The target is the calponin-homology (CH) domain of human abnormal spindle-like microcephaly-associated protein.

Target sequence: SENIKLLMDWVNAVCAFYNKKVENFTVSFSDGRVLCYLIHHYHPCYVPFDAICQRTTQTVECTQTGSVVLNSSSESDDSSLDMSLKAFDHENTSELYKELLENEKKNFHLVRSAVRDLGGIPAMINHSDMSNTIPDEKVVITYLSFLCARLL

Starting minibinder sequence: LDERLFRKYAALVFLKLLDAVLNSEDEEDLDDERMYEKFEKALEEAEEEAKEDEELKDFVADPEYLEAGKEYARELFEQGRDAFRRLKRR

Backbone model:
Amino acid sequence: SENIKLLMDWVNAVCAFYNKKVENFTVSFSDGRVLCYLIHHYHPCYVPFDAICQRTTQTVECTQTGSVVLNSSSESDDSSLDMSLKAFDHENTSELYKELLENEKKNFHLVRSAVRDLGGIPAMINHSDMSNTIPDEKVVITYLSFLCARLL
Amino acid sequence: LDERLFRKYAALVFLKLLDAVLNSEDEEDLDDERMYEKFEKALEEAEEEAKEDEELKDFVADPEYLEAGKEYARELFEQGRDAFRRLKRR
């Protein structure tokens, strides 16, 4: 609707200062950075910029998924050797992936702490519903509506 | 007892409330009574819509979950009531 388009316009107007384009109300919000930027922009003391974890699953390439490790070679002429090399890369990538998820959790903790101190924003976001999953569009839109009303 | 479902139900309620507040023809500030009336109507509309939702239909079919969900939404409504008031129709 028109109101949802205005919400996205506001989010992108703010996030442009931080070189982040927000394309949807789902995966774009999964690493916590967008919410951190929104709060930082209006209240930098509640979310200092250098506290925001910039290394996330959205900013650092991680090849843990089968689609990512799948068939970068044009054929499976030696799939047993390929599987050995991918298994080795998967183990190192798994540790990186865990670090990136922990960073996303930290971003959501920054958001929770800031909105608690600001007041007037319902506590309806949890990192477990946002990170390492597909955030619910309705939850994101409603939370953004509260943020918009509180921050502006 | 999936906390995610409580949040999804509350989000549906608040989308209904948001639509009601932003589309209000009233030019007056919304007082507490009018906000509670819109919230209660949003609860009714969300329950009816949730009955057709693949993720929420079992949640609202259980009377104990439905009542807990309404109470959760009510608690969140109280937390954000002033913010909804600021979202005037334009």
């Amino acid at each position: 609707s028109e109101n949802i388009k205005l919400l996205m316009d506001w989010v992108n107007a703010v996030c442009a200062f931080y070189n982040k384009k927000v394309e949807n109300f789902t995966v774009s919000f999964s690493d916590g950075r967008v919410l951190c930027y929104l709060i930082h922009h209006y209240h930098p003391c509640y979310v200092p910029f250098d506290a925001i974890c910039q290394r996330t699953t959205q900013t650092v390439e991680c090849t843990q998924t089968g689609s990512v490790v799948l068939n970068s070679s044009s054929e499976s002429d030696d799939s047993s050797l390929d599987m050995s090399l991918k298994a080795f890369d998967h183990e190192n990538t798994s540790e990186l992936y865990k670090e990136l998820l922990e960073n996303e959790k930290k971003n959501f903790h920054l958001v929770r702490s800031a909105v608690r101190d600001l007041g007037g924003i319902p506590a309806m976001i949890n990192h477990s519903d946002m990170s390492n999953t597909i955030p619910d569009e309705k939850v994101v839109i409603t939370y953004l509506s509260f943020l918009c009303a509180r921050l502006l | 007892l999936d906390e995610r479902l409580f949040r999804k139900y509350a989000a549906l309620v608040f989308l209904k409330l948001l639509d009601a507040v932003l589309n209000s023809e009233d030019e007056e500030d919304l007082d507490d009574e009018r906000m509670y009336e819109k919230f209660e109507k949003a609860l009714e509309e969300a329950e009816e819509e949730a009955k057709e939702d693949e993720e929420l239909k079992d949640f609202v079919a259980d009377p104990e979950y439905l009542e807990a969900g309404k109470e959760y939404a009510r608690e969140l409504f109280e937390q954000g009531r002033d913010a909804f008031r600021r979202l005037k129709r334009r």

All structures and binding effects described here were computed rather than measured.

The first trial made R7I, and the variant was predicted to bind about as well as the starting design. In binder helix 1, Arg7 had packed against the target's Asp129 and formed a salt bridge with it, whereas Ile7 lay against the target's Val139. The new hydrophobic contact may have offset the lost charge pair. The starting design remained the current lead.

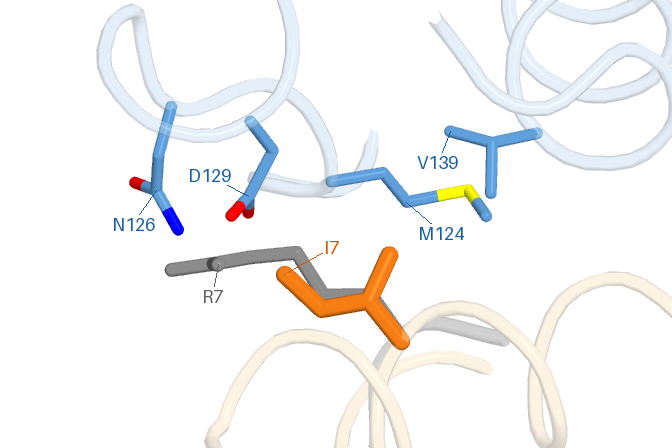
R7I is shown with the old side chain in gray, the new one in orange, and target residues Met124, Asn126, Asp129 and Val139 in blue. In every panel, a dashed line is a polar contact in that particular model; the text follows the consensus of the predictions, so the two can differ.

For A11M, the predicted outcome was a loss of binding. Ala11, in binder helix 1, had rested against the target's Lys138 and Val139. With methionine there, the binder could not be placed reliably, perhaps because a space suited to a methyl group could not take a long side chain. The substitution was dropped.

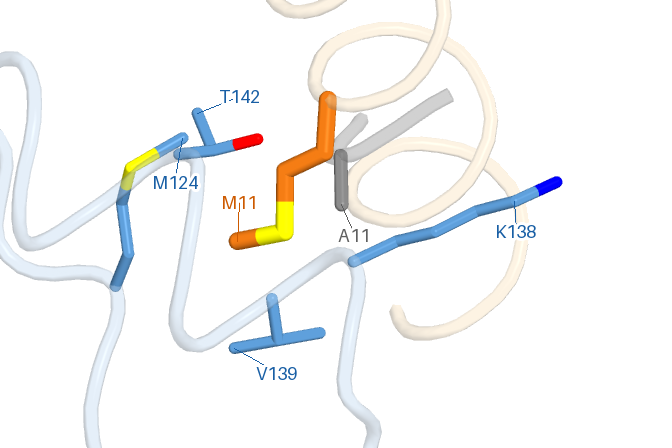
A11M is shown beside target residues Met124, Lys138, Val139 and Thr142.

Q79F and G80V together decreased binding, according to the structural model. In binder helix 4, Gln79 had contacted the target's Pro122 and hydrogen-bonded to the backbone of its Ala123, while Gly80 only grazed the target. No dependable bound structure emerged for the variant. Phenylalanine's side chain cannot make that hydrogen bond, and branched valine may have fitted poorly, but the effects could not be separated. Neither was kept.

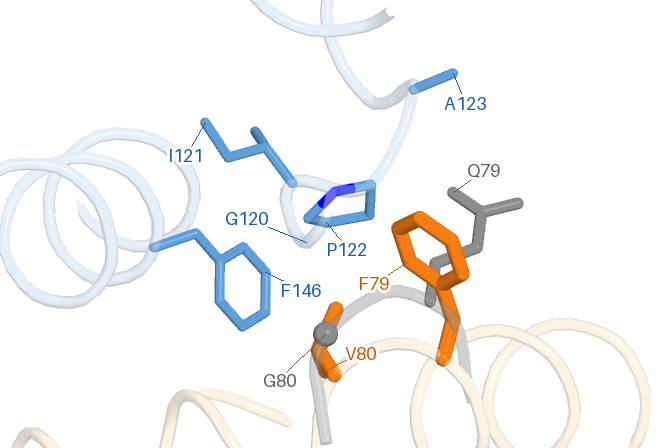
Q79F and G80V are shown with target residues Gly120 to Ala123 and Phe146.

Given L18I and G80Y, the binder was expected to bind far better. Leu18 in helix 1 had only brushed the target's Ser145, whereas Ile18 settled against its Thr142. Tyr80 lay along the target loop of Gly120, Ile121 and Pro122, offering a broad ring where glycine had no side chain. Aromatic rings often pair well with proline.

Elsewhere, the binder's Ala11 gained a backbone hydrogen bond to target Thr142, and its Leu15 reached target Ile141. Packing was lost between binder Phe14 and target Phe146, and between binder Leu76 and Gln79 and target Pro122. This trial alone could not divide the credit, and both substitutions entered the current lead.

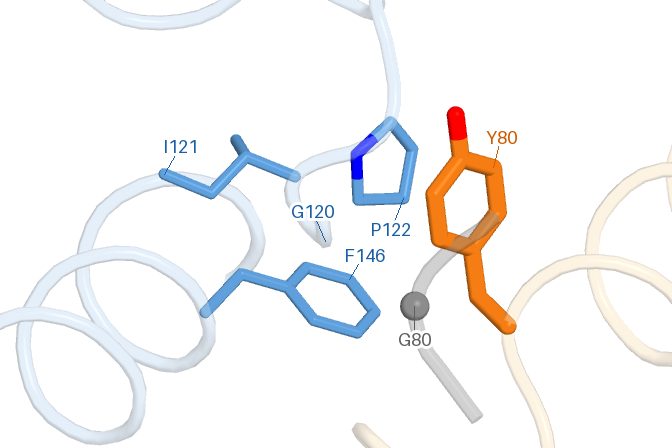
G80Y is shown with target residues Gly120, Ile121, Pro122 and Phe146.

The D31S and L43M substitutions boosted predicted affinity. Binder position 31 sat in a loop and position 43 in helix 2, and neither had lasting contact with the target before or after, so the contacts did not explain the gain. Both were carried forward.

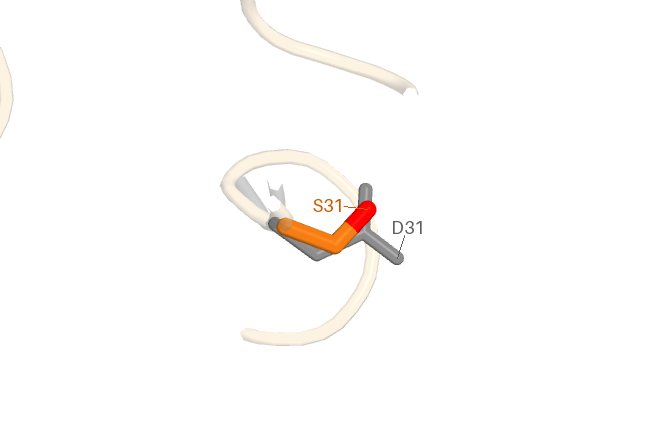
D31S is shown with no target residue near enough to draw.

The E71K variant was predicted to bind about as well as the current lead. Neither glutamate nor lysine at this position in binder helix 4 engaged the target consistently, which may be why reversing the charge mattered little. Glu71 stayed.

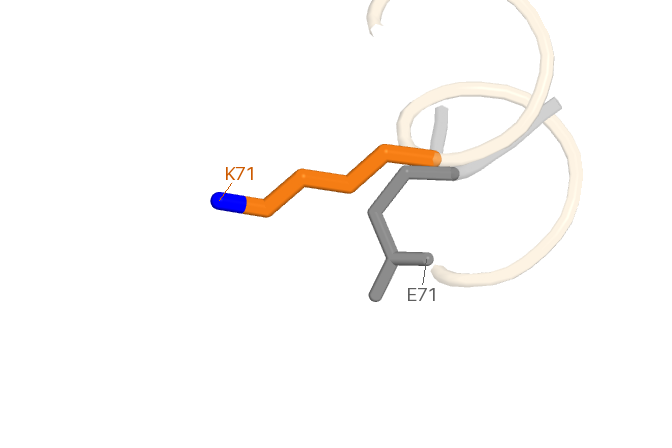
E71K is shown without target residues, as none lay close enough.

For Y80G, the computed outcome was a large loss of binding. Removing the binder's ring left only glancing contact with the target's Gly120, Pro122 and Phe146. Some earlier contacts returned, including binder Phe14 with target Phe146 and binder Leu76 with target Pro122, while binder Leu15 lost target Thr142. Because Ile18 was still present, this reversal isolated Tyr80 as a major contributor, and the tyrosine was retained.

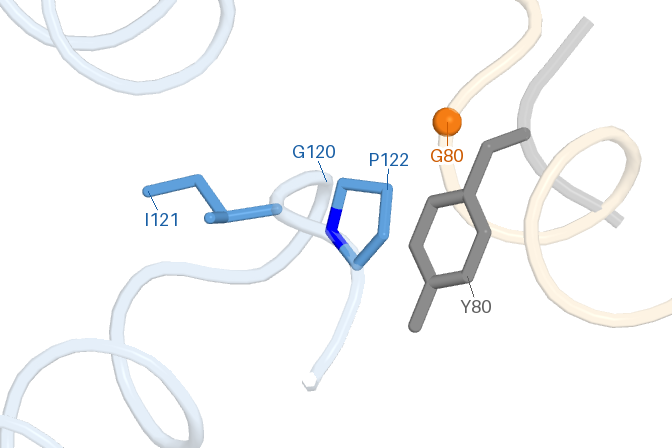
Y80G is shown beside target residues Gly120, Ile121 and Pro122.

A11M with L12R sharply decreased modelled binding. The binder's Ala11 and Leu12 had both leaned on the target's Lys138, and the variant had no trustworthy placement on the target. Crowding at position 11 was again plausible, and Arg12 might also have repelled the lysine, though it was never tested alone. The current lead stood.

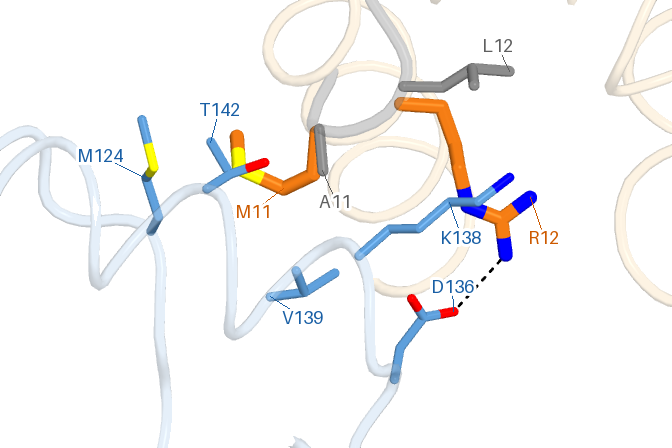
A11M and L12R are shown with target residues Met124, Asp136, Lys138, Val139 and Thr142.

With R4D and R7A, the binder was expected to bind far worse. Both helix 1 arginines had engaged the target's Asp129, Arg4 by packing and Arg7 through a salt bridge. Asp4 now put a negative charge beside that aspartate, and Ala7 scarcely reached the target's Met124 and Val139. The binder shifted, and its Lys8 lost a salt bridge to target Asp136. Since R7I had been tolerated earlier, repulsion or reduced packing seemed likelier causes than loss of the Arg7 charge alone. Both substitutions were discarded.

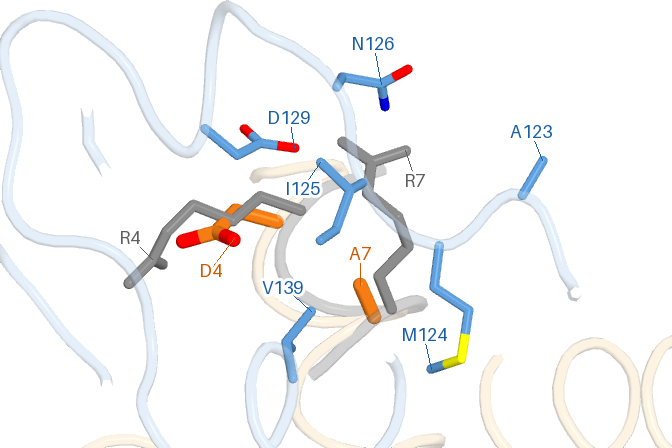
R4D and R7A are shown with target residues including Met124, Asp129 and Val139.

The Y80F substitution compromised predicted affinity. The binder's Phe80 covered the same target residues as tyrosine, Gly120 through Pro122, so the contacts did not account for the difference. The hydroxyl apparently helped in this setting, although no hydrogen bond was identified for it. Tyr80 stayed.

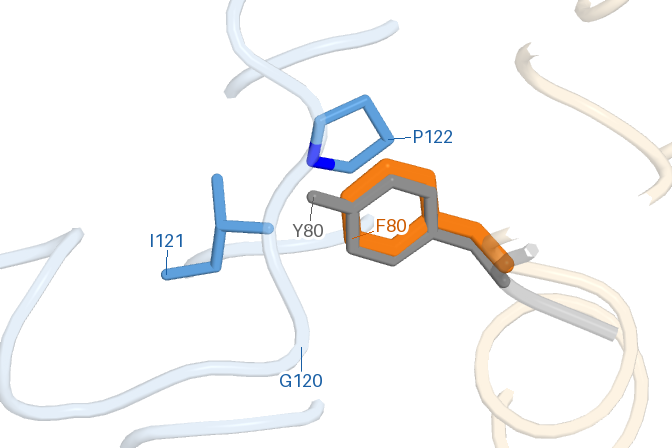
Y80F is shown against target residues Gly120, Ile121 and Pro122.

The K16R variant was predicted to bind better. Neither residue at this position in binder helix 1 held a steady contact with the target, but Glu49 in binder helix 2 gained a salt bridge to the target's Lys138. Arginine may have acted indirectly, by adjusting how the helices or their side chains sat. K16R joined the current lead.

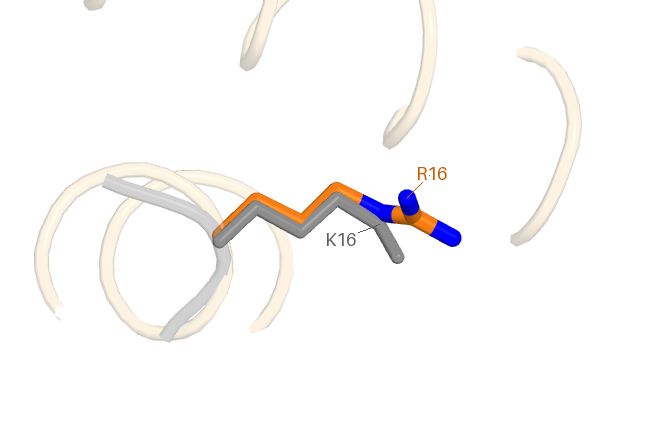
K16R is shown with no target residue within drawing distance.

For L15Q with R89V, the computed outcome was essentially no change. The binder's Leu15 had nestled against target Lys138, Ile141 and Thr142. Gln15 kept the Lys138 contact and hydrogen-bonded to Thr142, plausibly trading hydrophobic packing for a polar interaction. Position 89, in the binder's tail, had no stable target contact either way. Neither substitution was adopted.

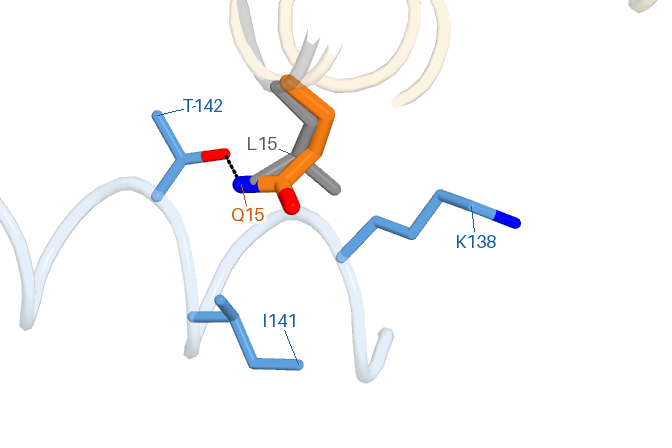
L15Q is shown with target residues Lys138, Ile141 and Thr142.

A11I with R89V greatly decreased binding, according to the structural model. Ile11 added the target's Met124 and Thr142 to the packing alanine had made, while Val89 remained unengaged. The binder's Ile18 and Arg90 gained contacts with target Ser145 and Leu152, respectively, but its Lys8 and Phe14 lost their packing against Asp136 and Thr142. R89V had appeared in a neutral pair, so bulk at position 11 was the likelier cause, consistent with the methionine trials. Touching more residues need not mean fitting better. The pair was rejected.

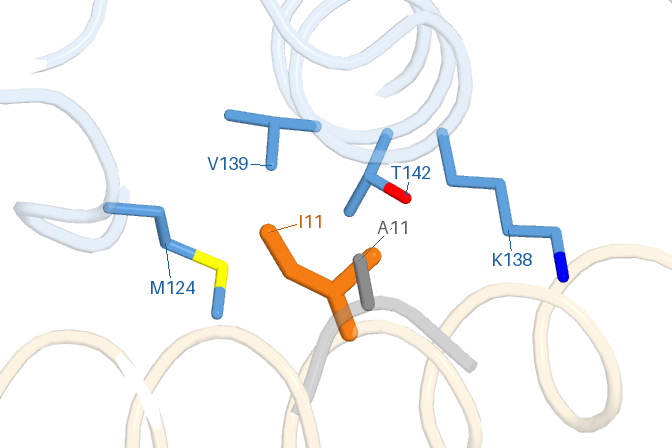
A11I is shown among target residues Met124, Lys138, Val139 and Thr142.

Given R4K and Y80H, the binder was expected to bind much as before. Lys4 preserved the positive charge and the contact with target Asp129. His80 held only Pro122 of the target loop, while binder Arg86 gained a contact with target Ala149. A smaller polar ring may have sufficed, or the other changes may have compensated. The current lead was unchanged.

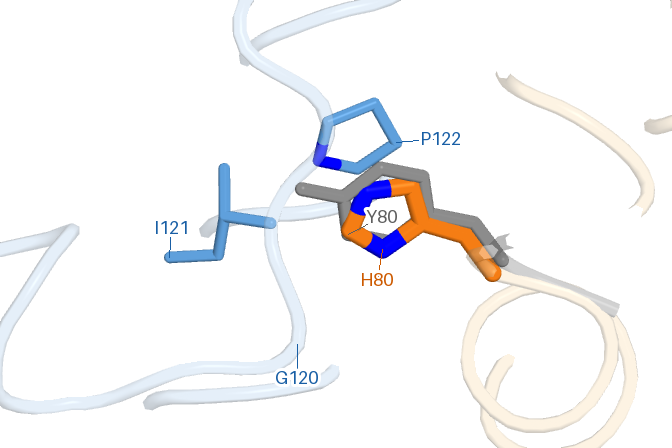
Y80H is shown beside target residues Gly120, Ile121 and Pro122.

The K8I and Y80F substitutions together left predicted affinity about the same. The binder's Ile8 still touched target Asp136 but could not form lysine's salt bridge, and the bridge from binder Glu49 to target Lys138 also disappeared. Phe80 kept the loop contacts. Since Y80F alone had been unfavorable, Ile8 or the since-added Arg16 may have offset it, though the contacts did not show how. Neither new substitution was kept.

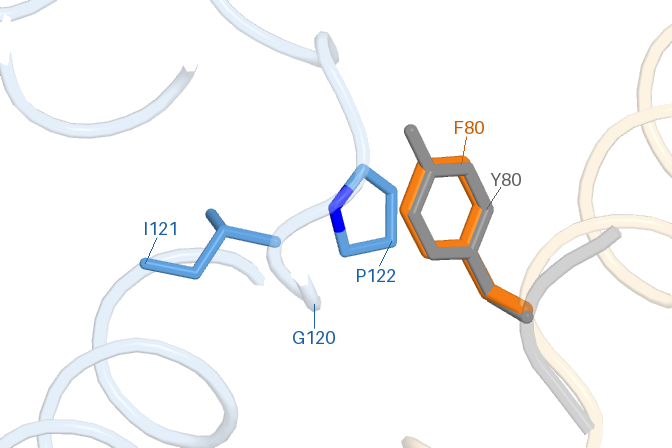
Y80F, here paired with K8I, is shown with target residues Gly120, Ile121 and Pro122.

The best design overall carried K16R, L18I, D31S, L43M and G80Y. It was predicted to bind far better than the starting design, with a confidently modelled interface.

Final sequence: LDERLFRKYAALVFLRLIDAVLNSEDEEDLSDERMYEKFEKAMEEAEEEAKEDEELKDFVADPEYLEAGKEYARELFEQYRDAFRRLKRR

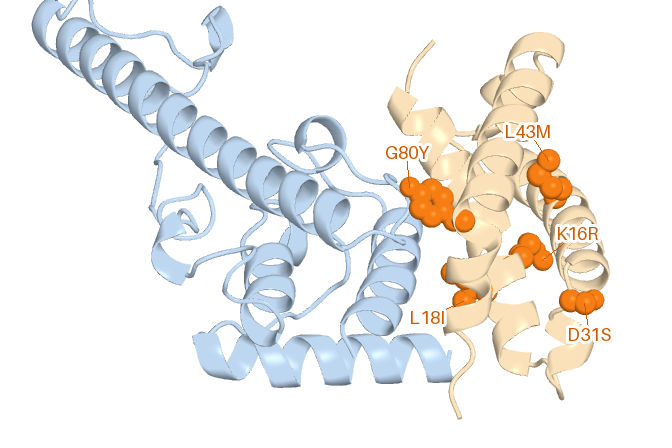
The final complex is shown with the target in pale blue, the binder in pale orange and the substituted side chains as orange spheres.

Overall, the predictions favored an interface carried by binder helices 1 and 4. On helix 4, the clearest preference was an aromatic ring at position 80 against the target's Gly120 to Pro122 loop, with tyrosine ahead in direct comparisons. Nearby, the binder's nonpolar Ala83, Phe84 and Leu87 covered target Phe146, though they were never varied.

On helix 1, the predictions favored a small alanine at position 11, with Phe14, Leu15 and Ile18 gathered around target Thr142 and glutamine apparently tolerated at 15. Positive side chains at binder positions 4, 7 and 8 suited the target's Asp129 and Asp136, although isoleucine appeared able to stand in at 7 or 8. Arg16 and the Ser31 and Met43 pair helped without steady target contact. The changes to avoid were added bulk at position 11, loss of the ring at 80, Q79F combined with G80V, and an acidic residue at 4 combined with a shortened side chain at 7.